The target is D-alanine--poly(phosphoribitol) ligase subunit 2, from bacteria.

Target sequence: MMNLHEQVRAYIEQNLVVFDEEMELGNDDHIFEQGFVNSLFAMKLVNYIEHDFHFQLDNEDLDIANFSTVNRIVALIEKKQQGAALHENS

Starting minibinder: SPAKEEILALLRFHLKFIFPDNKEAIEAMRELIEKVDKGEIDDEEFRRRFLEHVRRFEKGPKEEDREEFLERLLSLLRAAQ

The two are predicted to dock like this:
């Protein structure tokens, strides 16, 4: 079973616009600023997160900082999953 | 309308990721956002402008992924009108 960081990293790696077999994507690498992915990937990433993790992102969630690194994306997912779990248990 | 707010949020989010030196892409996206905000664009014109914009980035997503994005945005546009 892959942990959340591994799942998110694998998805980003499937969408890289750089073709460097030796590239190792770090959890704090800024994927857009470093040119690893293009701006269209941002919209694709929103769809991926919503469908694979079963929640909807709101306007406050659509902040560049939330999508800039593997760690930031994982934090966003965990935040939304925590909120959804709390509502269900009530 | 909630649908109009959602399509505008997605387009403005995308605009923030366009590299600053790509002034043509930035201006085209700003114009598209303005037309959506004013309700001055139909499905056919939106599709045309969006596909022209996406071609600037064709190193990336497959055609199927582009169609998925486009159909989501068109659904929101229809709901906003």
């Amino acid at each position: 079973m892959m942990n959340l960081h591994e799942q998110v990293r694998a998805y980003i790696e499937q969408n890289l616009v750089v073709f460097d077999e030796e590239m190792e994507l770090g959890n704090d690498d800024h994927i857009f600023e470093q040119g690893f992915v293009n701006s269209l990937f941002a919209m694709k990433l929103v769809n991926y997160i919503e469908h694979d993790f079963h929640f909807q992102l709101d306007n406050e969630d659509l902040d560049i900082a939330n999508f800039s690194t593997v760690n930031r994306i994982v934090a966003l997912i965990e935040k939304k999953q925590q909120g959804a779990a709390l509502h269900e248990n009530s | 309308s909630p649908a109009k707010e959602e399509i505008l949020a997605l387009l403005r989010f995308h605009l923030k990721f366009i590299f600053p030196d790509n002034k043509e892409a930035i201006e085209a996206m700003r114009e598209l956002i303005e037309k959506v905000d004013k309700g001055e664009i139909d499905d056919e014109e939106f599709r045309r402008r969006f596909l022209e914009h996406v071609r600037r980035f064709e190193k990336g997503p497959k055609e199927e992924d582009r169609e998925e994005f486009l159909e989501r945005l068109l659904s929101l546009l229809r709901a906003a009108q």

All structures and binding changes described here are computational predictions, not experimental observations.

The first candidate, Phe17Ala + Lys23Pro, ranked far worse than the starting design. The binder's Phe17, on helix 1, had rested against target Phe32, Ser39, Ala42 and Ile64, while Lys23 on helix 2 had no consistent partner. The mutant could not be placed reliably. Proline can disrupt a helix, but the two mutations' effects could not be separated.

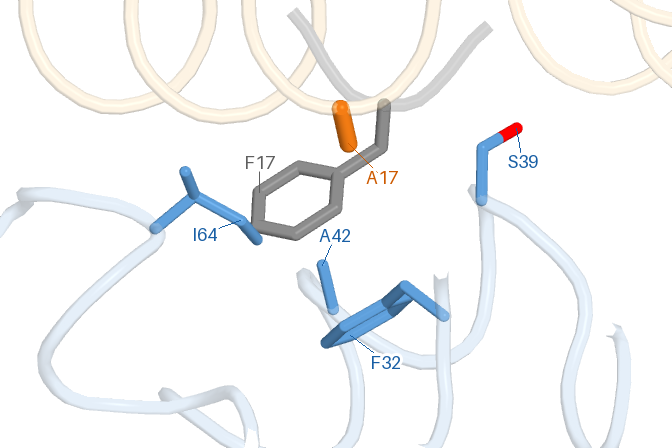
Phe17Ala, with the old side chain in gray, the new one in orange, and target Phe32, Ser39, Ala42 and Ile64 in blue. These views use one predicted model apiece and draw its polar contacts as dashes; the text counts only contacts that most of the models share.

Phe17Ala + Ile18Met was predicted to weaken binding. It removed the same ring and changed the neighboring loop residue, which had only grazed target Ser39. With no dependable model of the complex, neither mutation could be singled out, and the starting design remained the current lead.

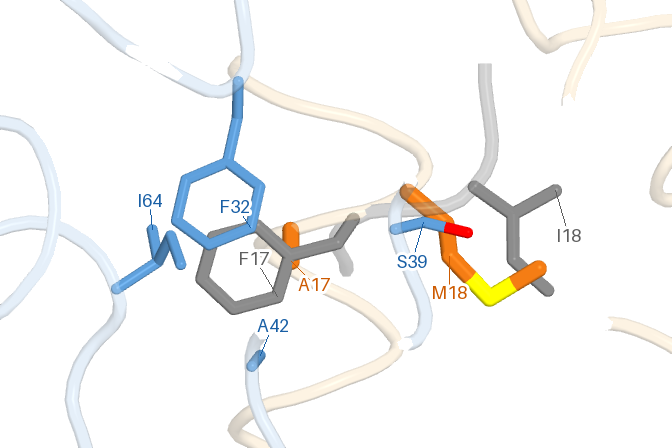
Phe17Ala + Ile18Met beside target Phe32, Ser39, Ala42 and Ile64.

With Phe17Tyr + Gly60Trp, predicted affinity decreased. Tyrosine added a hydroxyl in largely nonpolar surroundings, and tryptophan replaced a flexible loop glycine that had brushed target Val17 and Asn38. Either might have crowded the interface, though the new contacts were uncertain.

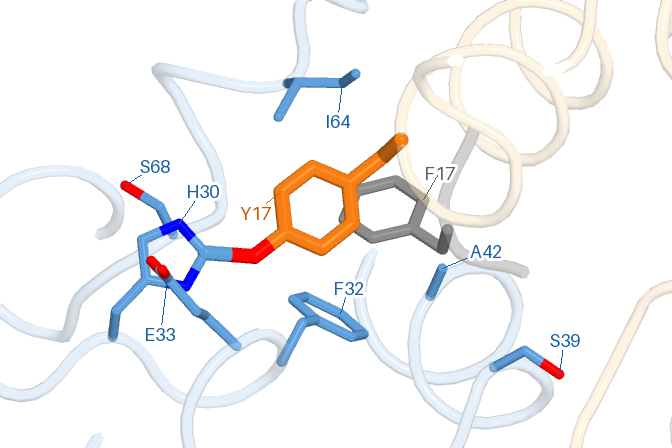
Phe17Tyr among target residues including Phe32, Glu33, Ser39 and Ile64.

Phe13Leu + Phe69Ile was predicted to improve binding and became the current lead. On binder helix 1, Phe13 had contacted target Ala42, Val46, Leu62 and Phe67; leucine met Ala42, Ile64 and Phe67. On helix 4, Ile69 kept its predecessor's contacts with target Met43 and Lys44. Elsewhere, binder Phe17 reached target Phe67, and binder Phe19 reached target Glu33. Smaller side chains that were still hydrophobic may have let the binder settle more comfortably, though neither mutation was tested alone.

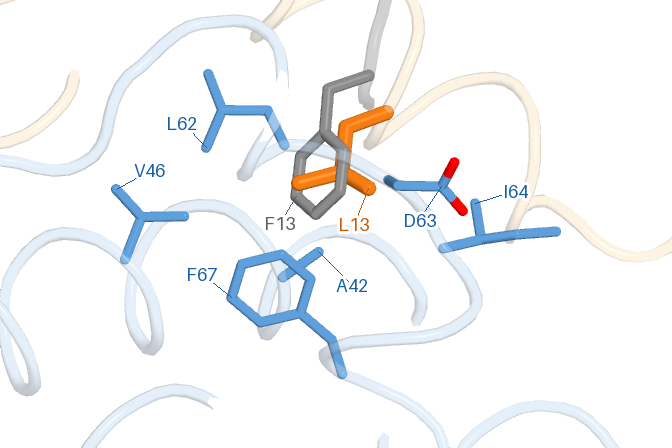
Phe13Leu facing target Ala42, Val46, Leu62, Asp63, Ile64 and Phe67.

Phe50Asn sharply decreased predicted affinity relative to the new lead. Phe50, on binder helix 3, had leaned on target Met43, and no clear binding arrangement emerged without it. Methionine pairs well with aromatic rings, so a short polar amide was probably a poor substitute.

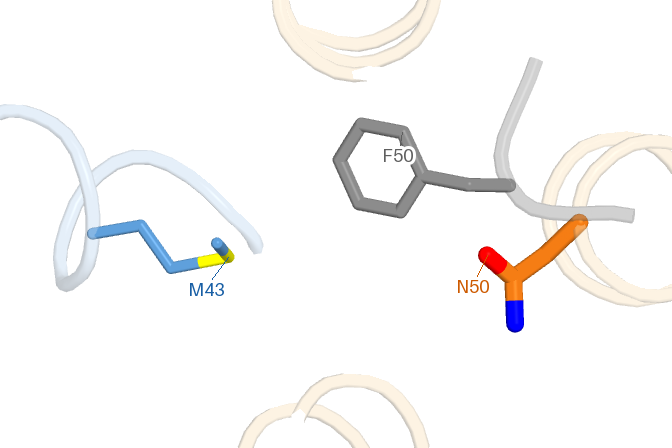
Phe50Asn next to target Met43.

Phe17Arg ranked far worse than the current lead. The binder's ring had been surrounded by target Phe32, Ser39, Ala42, Ile64 and Phe67. The mutant's placement was unresolved, but a long, charged side chain would plausibly be hard to accommodate in this mostly greasy patch.

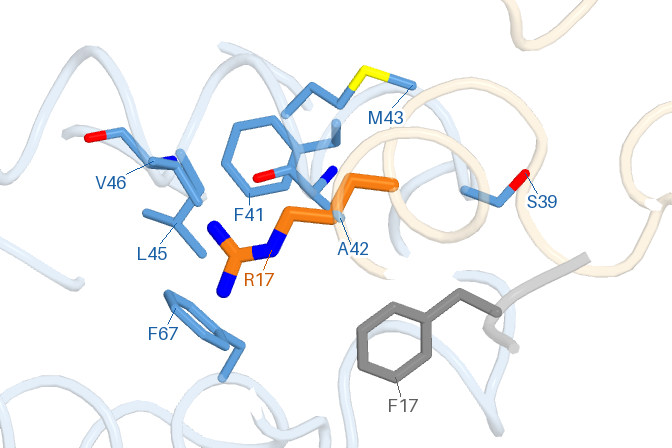
Phe17Arg overlaid on the earlier design's pose, near target residues including Ser39, Ala42, Met43 and Phe67.

Glu6Ala + Lys16Ala increased predicted affinity, and both mutations were carried forward. On binder helix 1, position 6 only skimmed target Asn59 before and after, while position 16 went from lying against target Ile64 to scarcely reaching it. Binder His14 gained a hydrogen bond to the backbone of target Leu40. Alanine favors helices, and shedding two flexible, charged side chains may have helped this one seat itself.

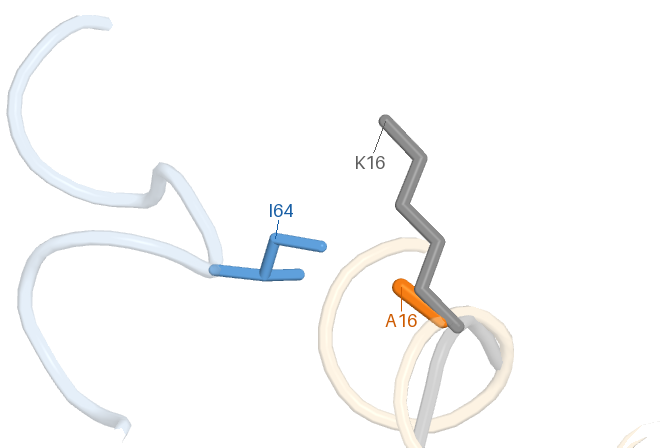
Lys16Ala beside target Ile64.

Glu5His was predicted to impair binding severely. Glu5, on binder helix 1, had made only glancing contact with target Asn59, and the histidine variant yielded no trustworthy complex. So slight a contact did not explain so large a loss.

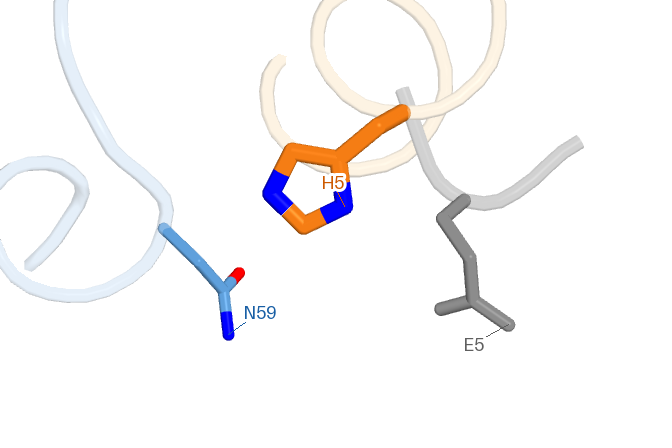
Glu5His near target Asn59.

Ala9Leu + His14Leu ranked much worse. Both sites lay on binder helix 1, where Ala9 had sat against target Asn59. His14 had touched target Ser39, Leu40 and Met43, hydrogen bonding to the backbone of the first two and to the serine side chain. Leucine's side chain cannot form those bonds, and added bulk at position 9 may also have mattered, but the new geometry was uncertain.

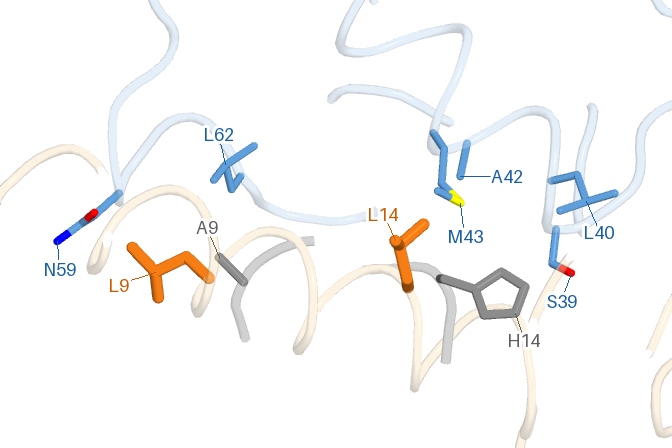
Ala9Leu + His14Leu with target Ser39, Leu40, Ala42, Met43, Asn59 and Leu62.

For His14Leu + Ala28Val, predicted affinity fell steeply. Ala28, on binder helix 2, had no lasting contact with the target, and the candidate found no convincing fit. Two poor results sharing His14Leu pointed toward the loss of histidine's polar contacts around target Ser39, without isolating it.

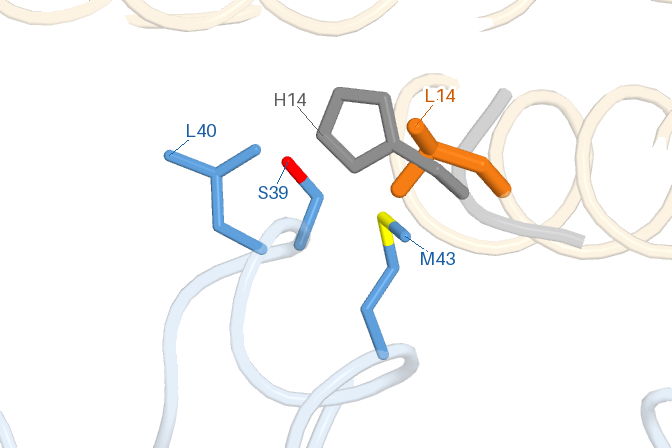
His14Leu against target Ser39, Leu40 and Met43.

Glu58Gln was predicted to weaken binding greatly. This binder loop residue had nestled against target Asn38 and Leu40, and its replacement's contacts could not be established. Glutamine keeps roughly the same shape but loses the negative charge, which may have suited the exposed backbone NH groups where the target helix begins at Ser39.

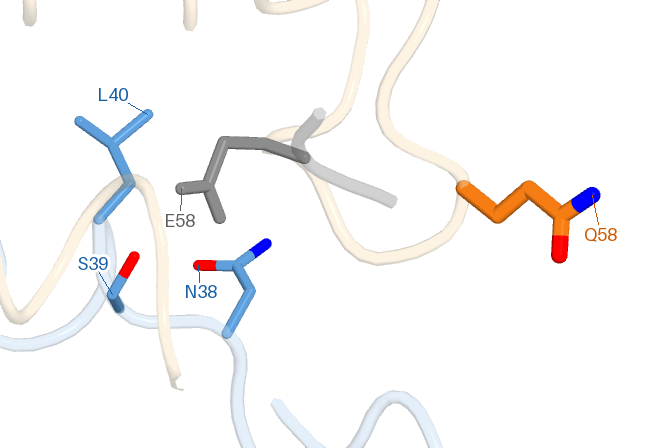
Glu58Gln superimposed on the earlier design's pose, with target Asn38, Ser39 and Leu40.

His14Met + Ala16Val ranked far worse, leaving the current lead unchanged. Methionine could not reproduce histidine's hydrogen bonds to target Ser39 and Leu40. Valine, less comfortable in a helix, replaced an alanine just within reach of target Ile64. The complex was poorly defined, but the result again fitted a preference for histidine at binder position 14.

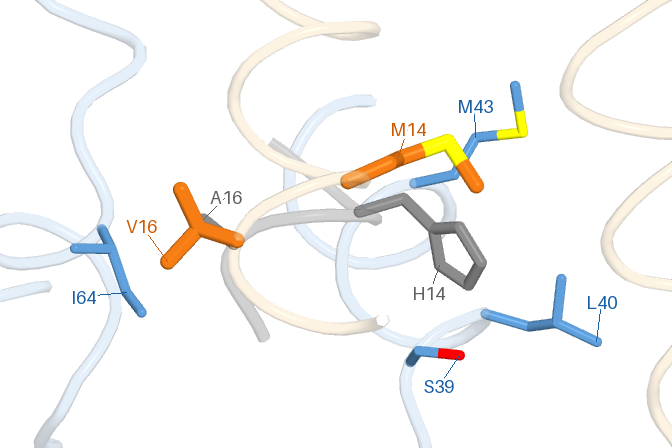
His14Met + Ala16Val alongside target Ser39, Leu40, Met43 and Ile64.

Phe17Ala on its own was predicted to strengthen binding greatly and became the current lead. Alanine kept the contacts with target Phe32 and Ser39 while giving up Ala42, Ile64 and Phe67. Binder Leu13 now met target Asp63 and binder Ala16 closed onto target Ile64, although binder His14 lost its hydrogen bond to the target's Leu40 backbone. Removing the ring perhaps let helix 1 lie closer. The same mutation had appeared in the first two candidates, so their losses probably reflected the accompanying mutations or the different surrounding sequence.

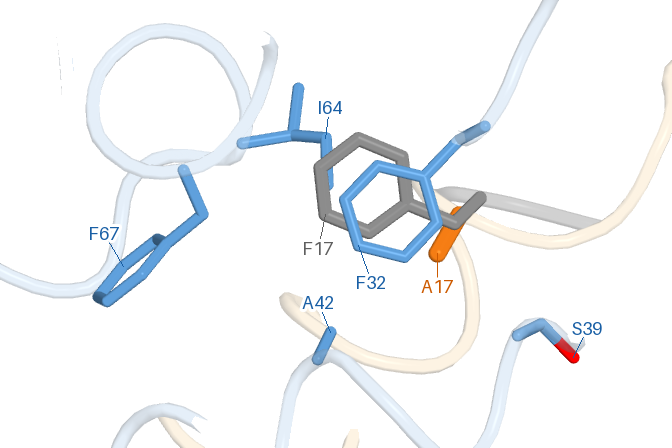
Phe17Ala with target Phe32, Ser39, Ala42, Ile64 and Phe67.

Ile69Thr brought a large decrease in predicted affinity. In the current lead, this helix 4 isoleucine had covered target Leu40 and Met43; with threonine, the binder had no reliable placement. Both phenylalanine and isoleucine had supported an interface here, suggesting that threonine was too small or too polar.

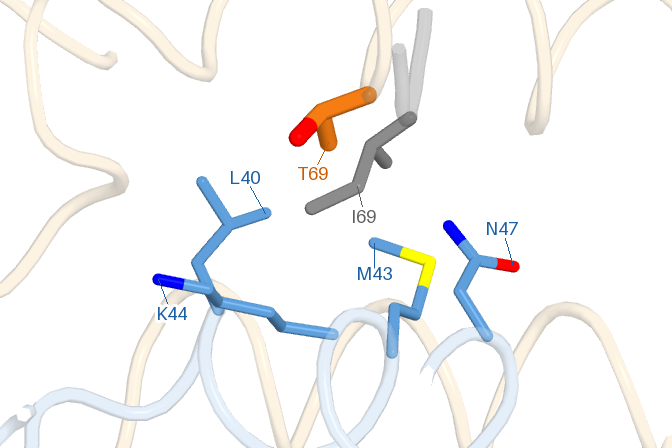
Ile69Thr laid over the earlier design's pose, near target Leu40, Met43, Lys44 and Asn47.

Ala17His + Ile69Tyr was predicted to impair binding heavily. It put larger rings bearing polar groups at two binder sites, one facing target Phe32 and Ser39 and the other target Leu40 and Met43. Crowding or burial of a polar group was plausible at either, but the model was too uncertain to tell.

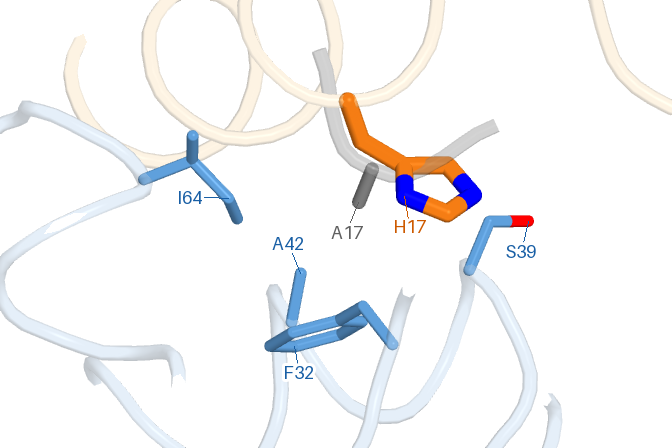
Ala17His beside target Phe32, Ser39, Ala42 and Ile64.

Phe19Pro ranked better and was kept. The binder's loop phenylalanine had lain against target Glu33, whereas proline had no persistent partner, and binder His14 also lost contact with target Leu40. These contacts did not explain the gain; proline may have helped by stiffening the loop after helix 1.

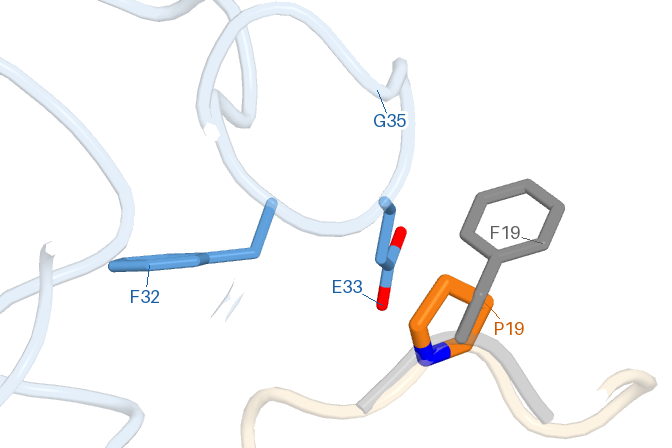
Phe19Pro near target Phe32, Glu33 and Gly35.

That candidate was the best overall. It carried Glu6Ala + Phe13Leu + Lys16Ala + Phe17Ala + Phe19Pro + Phe69Ile, ranked far better than the start, and had a confidently predicted interface.

Final sequence: SPAKEAILALLRLHLAAIPPDNKEAIEAMRELIEKVDKGEIDDEEFRRRFLEHVRRFEKGPKEEDREEILERLLSLLRAAQ

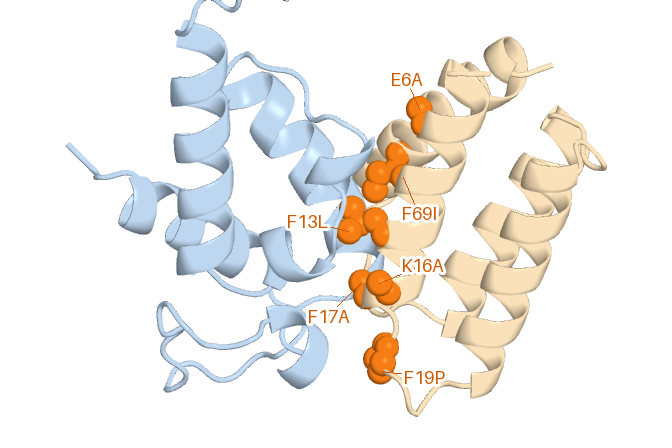
The whole final complex, with the target in pale blue, the binder in pale orange, and side chains that differ from the start as orange spheres.

For this target, the predictions favored a compact hydrophobic face on binder helix 1. Leu10 and Leu13 together covered target Ala42, Val46, Leu62, Ile64 and Phe67, with small alanines at binder positions 16 and 17 and a proline in the following loop. A second nonpolar group, binder Phe50, Val54, Pro61, Ile69 and Leu73, gathered around target Leu40 and Met43.

Among polar residues, the predictions favored keeping binder His14 against target Ser39 and Met43, and binder Glu58, which finally hydrogen bonded to the backbone of target Ser39 and Leu40. Binder Asp65 formed a salt bridge with target Lys44, and binder Arg72 engaged target Asn47 and Glu50, though neither position was varied.

The predictions argued against small polar residues at binder positions 50 and 69, arginine at 17, a neutral amide at 58 and, for unclear reasons, histidine at 5. Nonpolar replacements for His14 and polar rings at 17 or 69 also looked worth avoiding, although that evidence came only from paired mutations.